Nanobody mutations against a gammaproteobacterial ribonuclease P protein

The target is the ribonuclease P protein component from Gammaproteobacteria, possibly a single domain of it: MGTVQVRVVLRGLVSSSASFGSERRLTHKSEYDWVFKQPDFRIRRNPCTILARHTSLEFTRLGVIVGKRCARAAVVRNRIKRIIRESFRTEDFEGTLLDIVVIAQPSAATRSTRELSDILRESWRQLSL

The starting binder is a nanobody, numbered sequentially along its chain: QVQLQESGGGLVQAGGSLRLSCAASGSTSSIKDMGWYRQAPGKEREFVAGIYSGGITYYADSVKGRFTISRDNDTVYLQMNSLKPEDTAVYYCAADSDQPGRRYLLFDYWGQGTQVTVSS

Folding the sequences together gives this model.
């Protein structure tokens, strides 16, 4: 009884913008290339550069680039990626459908989780306008 | 207000090398990101390589390992090694001078292009 109600409530409370399944990710190099080929929007907000291109899909999708020049240690790169993905997962893009690539700059490695999350939230808001 | 001028294109045999240069001029401000695109006849313009804040570089899969983007102030370079006939295209330099928080559709500035022809 409670398990069924909890699942229904969780599904009702978790919008499609709050989940981060494979359909919400750029998973192939060609999908990244498509955004880089002709982005519709570009937002620079240190430590992130964000490229976005309109998609015909019913989902906004995210790709993340954190290079070794951004952070040498893999654990640091994975932390930055996780913060970006979690921020994206909880954002409501209000019907704006984009393929988004986030490129982390080196200063991302020294930012707190709160600082990165705040910068990302403002960046997502700029994309929804 | 900003002009981009490419140079270094030409005719080269397959397996050869070329180095493209792109210099910014005019009422330039601090240019942040620069990159290279190319367009072959009858095809859409495609991304080749970009150099972004913090020295982050990104390459299209078709050129990764063969091309190297680099930058010195307002001049960007593309070293093209192991050239193939399918690399034949007009190569365009692109740049922007973005401020924090602004939205843009594309790079702000584009060059006129330089022809690269790779013969077999």
């Amino acid at each position: 009884m409670g398990t069924v109600q909890v699942r229904v409530v969780l599904r009702g409370l978790v919008s499609s913008s709050a989940s981060f399944g494979s359909e919400r990710r750029l998973t192939h190099k060609s999908e990244y290339d498509w955004v880089f080929k002709q982005p519709d929007f570009r937002i620079r907000r240190n430590p992130c550069t964000i490229l976005a291109r309109h998609t015909s899909l019913e989902f906004t999708r995210l790709g993340v680039i954190v290079g070794k020049r951004c952070a040498r240690a893999a654990v640091v790169r994975n932390r930055i990626k996780r913060i970006i993905r979690e921020s994206f997962r909880t954002e409501d893009f209000e019907g704006t459908l984009l393929d988004i690539v986030v490129i982390a700059q080196p200063s991302a490695a020294t930012r707190s989780t709160r600082e990165l999350s705040d910068i990302l939230r403002e960046s997502w808001r700029q994309l929804s306008l | 207000q900003v002009q981009l001028q490419e140079s270094g294109g030409g005719l080269v045999q397959a397996g050869g090398s070329l180095r493209l240069s792109c210099a910014a001029s005019g009422s330039t401000s601090s240019i942040k990101d620069m990159g290279w695109y190319r367009q072959a006849p009858g095809k859409e313009r495609e991304f080749v390589a970009g150099i972004y804040s913090g020295g982050i570089t990104y390459y299209a899969d078709s050129v990764k390992g063969r091309f190297t983007i680099s930058r010195d102030n307002d001049t960007v370079y593309l070293q093209m090694n192991s050239l193939k006939p399918e690399d034949t295209a007009v190569y365009y330099c692109a740049a922007d001078s973005d401020q924090p928080g602004r939205r843009y559709l594309l790079f702000d500035y584009w060059g006129q292009g330089t022809q690269v022809t790779v013969s077999s």

All structures and binding effects described here come from computation, not from measurement.

The first step combines the binder mutations K32Q, F107D and D108R. Lys32 in CDR1 lies against target Arg44, while Phe107 and Asp108 in CDR3 have no consistent partner. Predicted affinity is much higher, and this variant becomes the parent sequence. Gln32 hydrogen-bonds to target Arg44, Asp107 grazes target Arg42, and Arg108 rests on that arginine despite their like charges. Binder Asp96 loses its salt bridge to target Arg44. Removing a positive charge beside Arg44 may contribute, but no single mutation can take the credit.

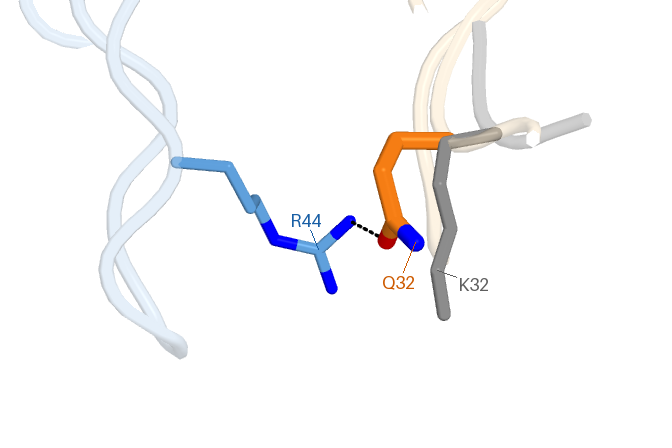
K32Q beside target Arg44, with the old side chain in gray, the new one in orange and target residues in blue. Only one of the repeated predictions is pictured each time, with dashes for its possible hydrogen bonds; the discussion ignores those that don't recur across predictions.

D107G removes the aspartate that only brushes target Arg42. This is expected to hurt badly, and the parent sequence stays. The variant has no reliable pose. So light a contact does not explain the loss, though the negative charge may matter near this basic surface, or glycine may loosen CDR3.

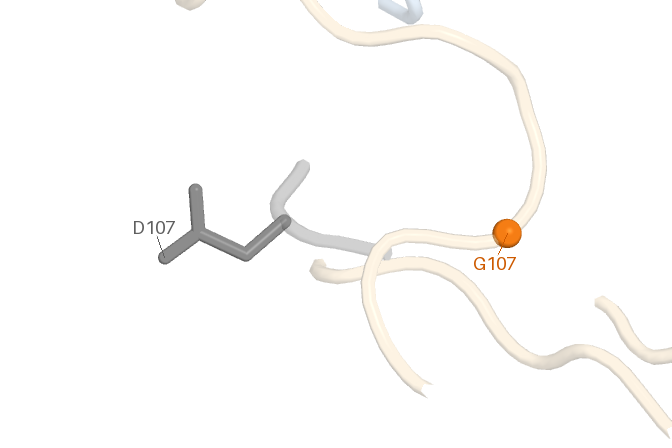
D107G overlaid on the parent pose, with no target residue near enough to draw.

R108Y replaces the CDR3 arginine resting on target Arg42. The variant is expected to be a far weaker binder and is dropped. No dependable binding arrangement emerges. Arginines can stack their flat guanidinium groups despite the repulsion, and tyrosine may not reproduce that fit.

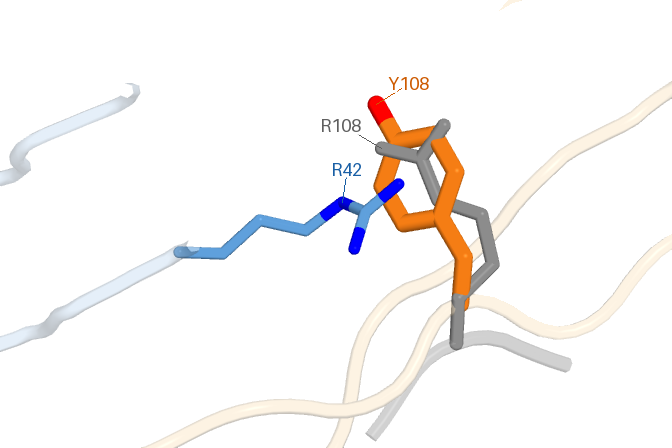
R108Y with target Arg42.

L105H changes a CDR3 leucine that packs against target Ile43. Predicted affinity is lower, so leucine stays. His105 sits against target Phe41 instead. Binder Tyr104 picks up target Ile43 and Gln126, and binder Ser53 gains a hydrogen bond to target Arg42. These gains apparently fail to compensate, perhaps because the more polar histidine is a poor partner for Ile43.

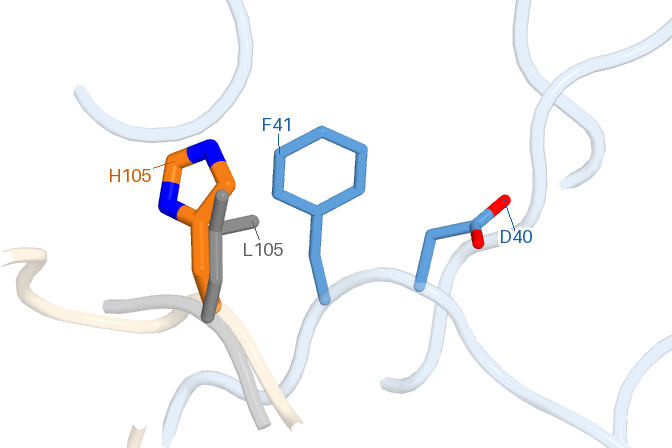
L105H with target Asp40 and Phe41, the parent binder overlaid on the new pose.

The next step makes I56A, D96E and Y104F together. Ile56 in CDR2 contacts target Ile103 and Gln105. In CDR3, Asp96 forms a salt bridge with target Arg42, while Tyr104 lies on target Arg45 and makes a backbone-to-backbone hydrogen bond with target Arg44. The combination is expected to hurt greatly and is discarded. Its placement on the target is uncertain. Lost packing, a longer acid or a missing hydroxyl could each be responsible.

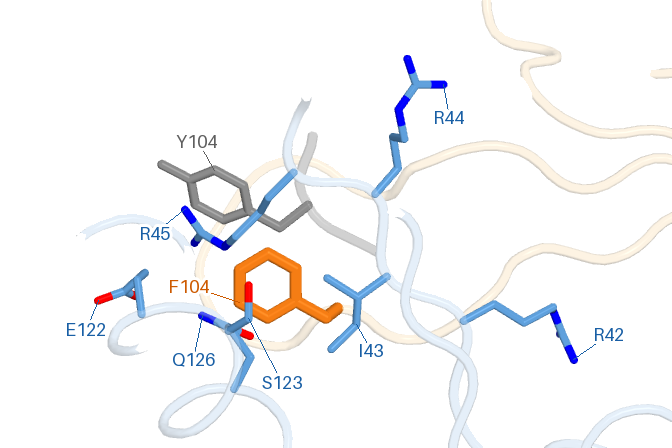
Y104F overlaid on the parent pose, with target residues including Ile43, Arg44, Arg45 and Gln126.

L106D alters a CDR3 leucine that pairs its backbone with target Arg42 and packs against both that residue and target Arg44. Predicted affinity is far lower, and the mutation is not kept. The model finds no convincing pose. An acid might seem suited to arginines, but this position probably needs to cover the nonpolar stems of their side chains.

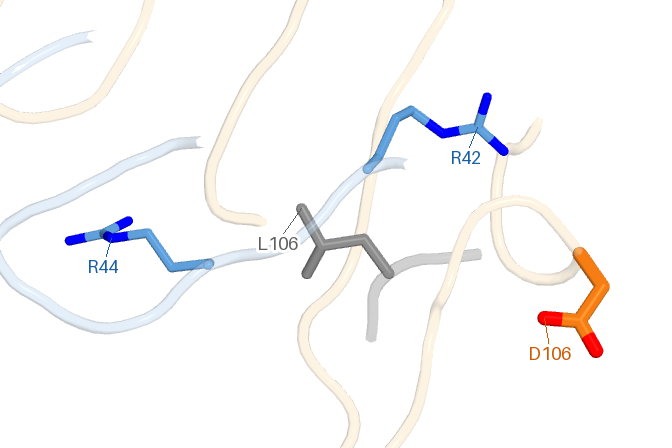
L106D overlaid on the parent pose, with target Arg42 and Arg44.

R108K returns to the arginine lying against target Arg42, this time keeping the charge. A weaker binder is expected, so the parent sequence is unchanged. Lys108 makes no lasting contact with the target. Together with the tyrosine result, this suggests that the guanidinium group matters beyond its positive charge.

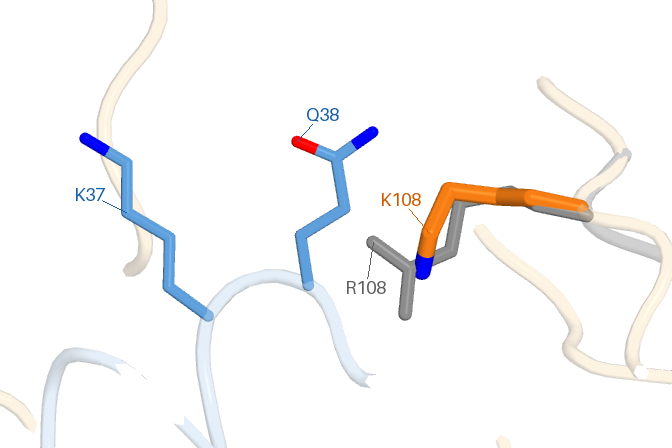
R108K with target Lys37 and Gln38, the parent binder overlaid on the new pose.

D96G removes the CDR3 side chain that packs and forms a salt bridge with target Arg42. It is expected to hurt severely and is set aside. The complex can no longer be modelled with confidence. The aspartate likely anchors the loop, and it may also offset the repulsion between binder Arg108 and target Arg42.

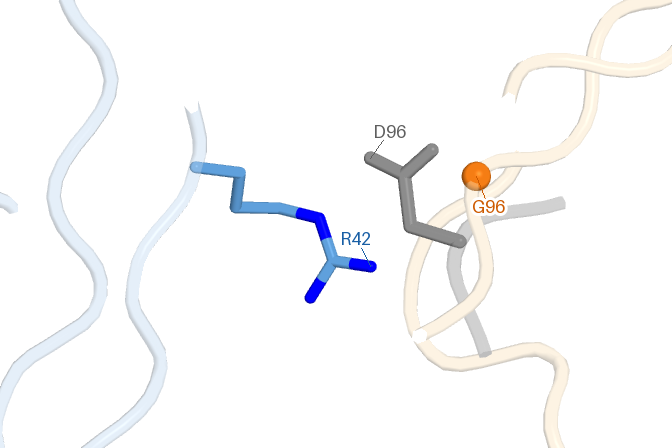
D96G with target Arg42.

G54A, I56L and R108N come in one step. In CDR2, Gly54 skims target Arg69, Gln105 and Pro106, and Ile56 contacts target Ile103 and Gln105. Arg108 rests on target Arg42. The result is expected to be a much weaker binder, and none of the mutations carries forward. No clear pose is found. Losing Arg108 is a plausible cause given the earlier substitutions there, but crowding in CDR2 could also contribute.

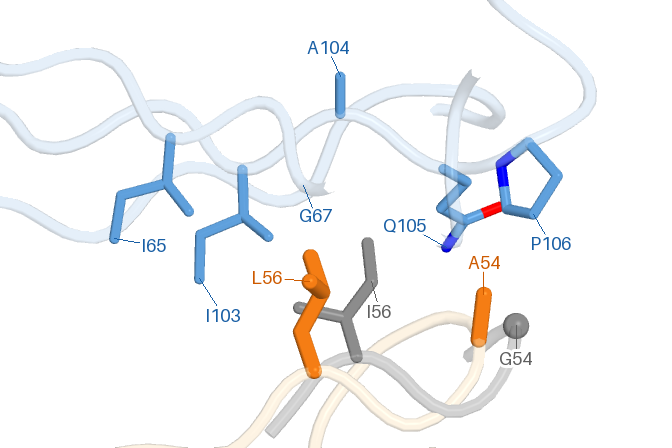
I56L and G54A with target residues including Ile65, Ile103, Gln105 and Pro106.

Another step joins G55Q, Y59K and D96P. Gly55 in CDR2 just reaches target Arg69, the backbone of Tyr59 in the same loop hydrogen-bonds to target Lys29, and Asp96 holds its salt bridge to target Arg42. Predicted affinity is much lower, leaving the parent sequence in place. The binding mode is unresolved. Removing Asp96 may be enough to explain this, although a lysine near target Lys29 could add repulsion.

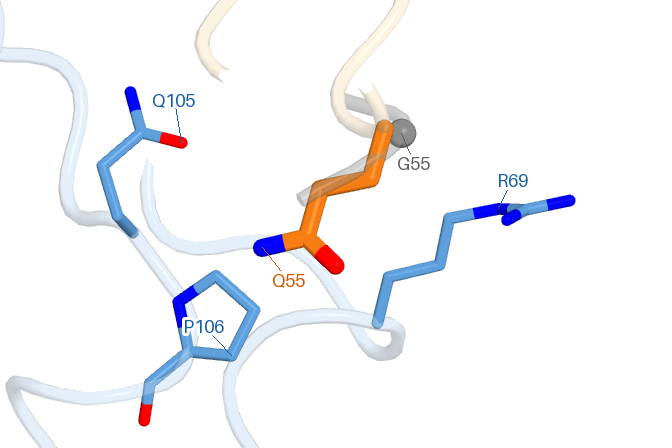
G55Q overlaid on the parent pose, with target Arg69, Gln105 and Pro106.

Y52D replaces the CDR2 tyrosine that packs against target Phe36 and Ile103. This is expected to hurt a great deal, so tyrosine is retained. The variant lacks a trustworthy pose. A short, charged side chain probably leaves this hydrophobic patch uncovered and is costly to bury there.

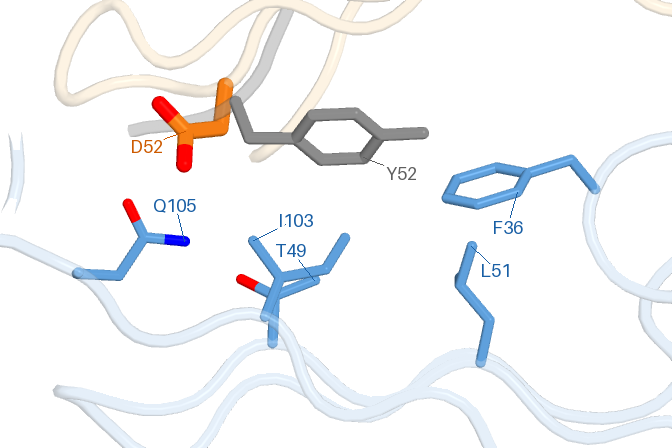
Y52D overlaid on the parent pose, with target Phe36, Thr49, Leu51, Ile103 and Gln105.

Y59A trims the tyrosine whose backbone hydrogen-bonds to target Lys29. The mutation is expected to help and joins the parent sequence. Ala59 keeps that bond, which needs no ring. Binder Gly55 gains a backbone hydrogen bond to target Arg69, and framework Asp61 trades a salt bridge with target Lys29 for a backbone hydrogen bond to target Asp33. The benefit seems indirect, perhaps from CDR2 settling differently.

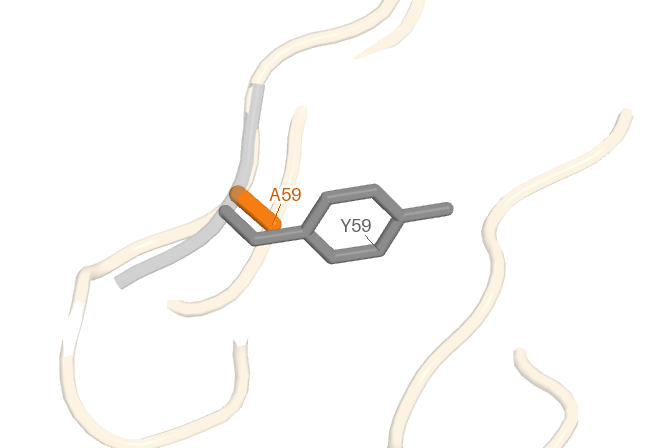
Y59A, with no target residue near enough to draw.

S53F changes a CDR2 serine that hydrogen-bonds to target Arg44 and touches target Gln105. A far weaker binder is expected, and serine stays. Phe53 packs against both residues but cannot make the hydrogen bond, and binder Asp61 loses its backbone bond to target Asp33. This spot appears to suit a small polar group better than a bulky ring.

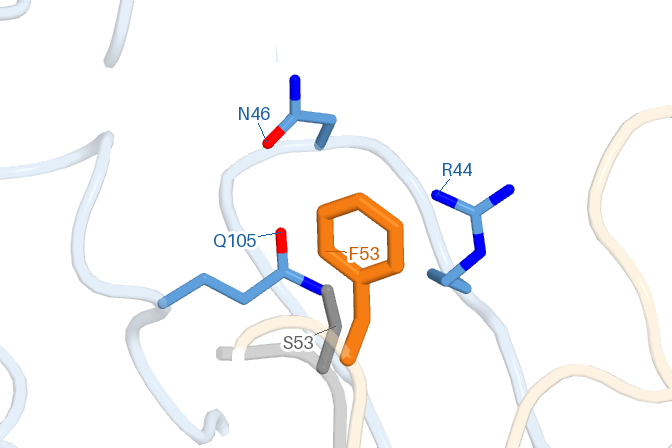
S53F with target Arg44, Asn46 and Gln105.

I56L is now made alone, where isoleucine contacts target Arg69, Cys70, Ile103 and Pro106. Predicted affinity is lower, so it is not adopted. Leu56 keeps target Ile103 and reaches target Ile65, which binder Tyr58 no longer touches. Binder Ser53 shifts its hydrogen bond from target Arg44 to Thr49, and framework Phe47 gains contact with target Lys37. Leucine is similarly hydrophobic, so its different branching is the likely problem.

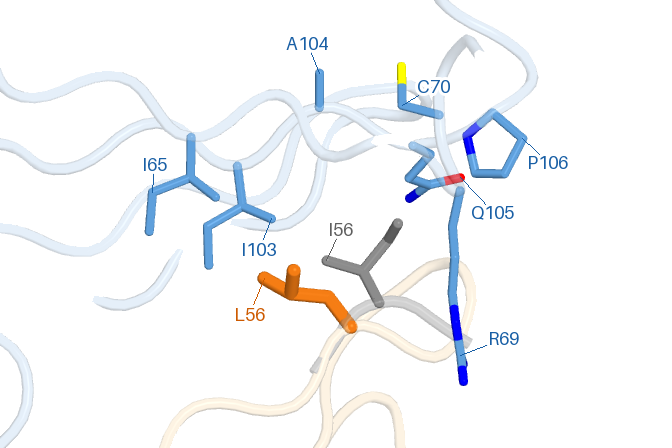
I56L with target residues including Ile65, Arg69, Cys70, Ile103 and Pro106.

Y52L puts a leucine in place of the ring lying on target Phe36 and Ile103. Predicted affinity is far lower, and the parent sequence stands. No reliable complex is obtained. With both aspartate and leucine faring poorly, the patch seems to need tyrosine's broad aromatic surface, and hydrophobicity alone falls short.

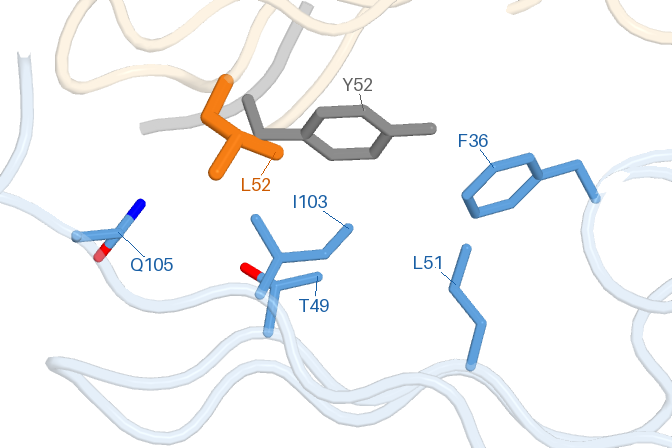
Y52L with target Phe36, Thr49, Leu51, Ile103 and Gln105.

G55Y adds a side chain to the glycine whose backbone hydrogen-bonds to target Arg69. It is expected to hurt and is left out. Tyr55 preserves the bond and packs on target Pro106, while binder Tyr52 gains target Leu51. The contacts do not explain the decline; the turn may prefer backbone angles that glycine adopts most easily.

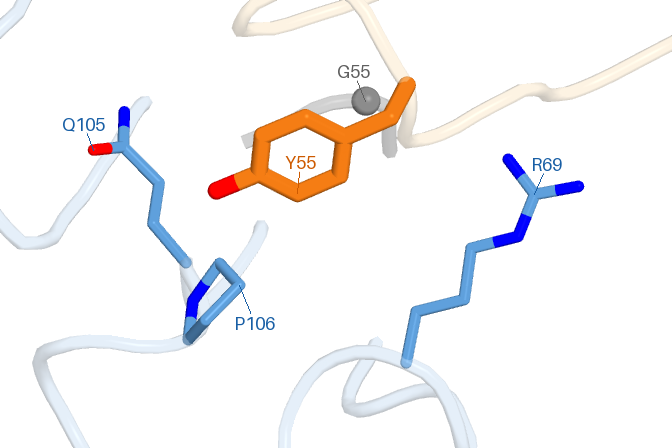
G55Y with target Arg69, Gln105 and Pro106.

L105Y revisits the CDR3 leucine against target Ile43. The variant is expected to be a stronger binder and becomes the parent sequence. Tyr105 keeps the Ile43 contact, packs on target Gln126 and hydrogen-bonds to its backbone. Unlike histidine, tyrosine appears able to cover the hydrophobic residue while reaching a polar partner in the target's C-terminal helix.

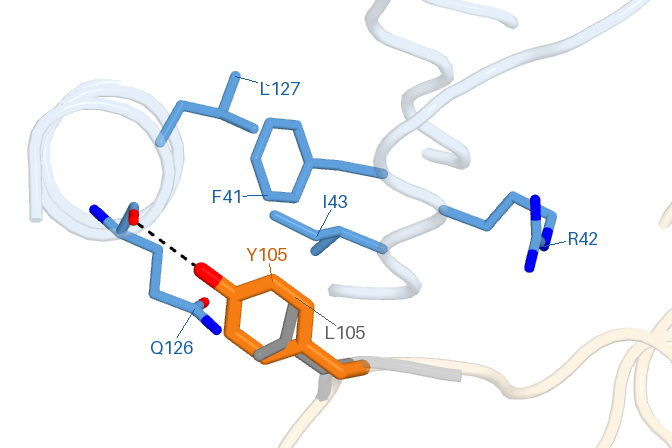
L105Y with target Phe41, Arg42, Ile43, Gln126 and Leu127.

The best design overall carries K32Q, Y59A, L105Y, F107D and D108R. Its modelled interface is confident, and its predicted affinity is much higher than at the start: QVQLQESGGGLVQAGGSLRLSCAASGSTSSIQDMGWYRQAPGKEREFVAGIYSGGITYAADSVKGRFTISRDNDTVYLQMNSLKPEDTAVYYCAADSDQPGRRYYLDRYWGQGTQVTVSS

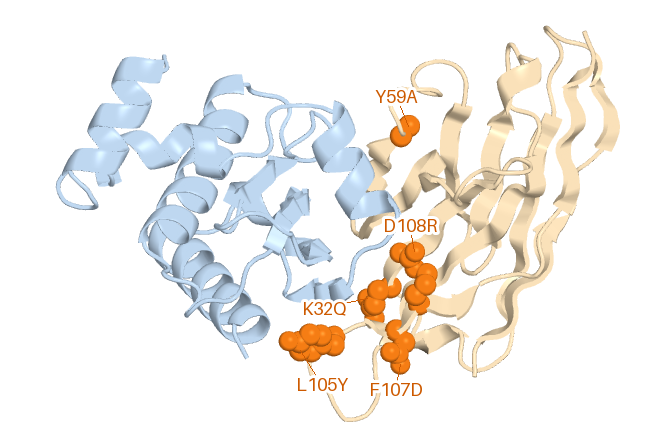
The final complex, with the target in pale blue, the binder in pale orange and the mutated side chains as orange spheres.

The predictions favor a binder whose CDR3 runs along the target strand from Arg42 to Arg45, pairing backbones through binder Tyr104 and Leu106. Target Arg42 is best met by an acid at binder position 96, a nonpolar side chain at 106 and arginine at 108, with aspartate preferred over glycine at 107. Target Arg44 takes polar partners in binder Gln32, Asp33 and Ser53. Tyrosine at binder position 105 links target Ile43 and Gln126.

In CDR2, the predictions favor an aromatic ring at 52 over target Phe36 and Ile103, glycine at 55 and isoleucine at 56. Binder Tyr58, never varied, covers target Phe36 and Ile65, while alanine suffices at 59 for the backbone bond to target Lys29. The changes to avoid are charge at 52 or 106, bulk at 53 or 55, histidine at 105 and loss of the acid at 96. Even leucine for isoleucine at 56 and lysine for arginine at 108 are expected to weaken binding.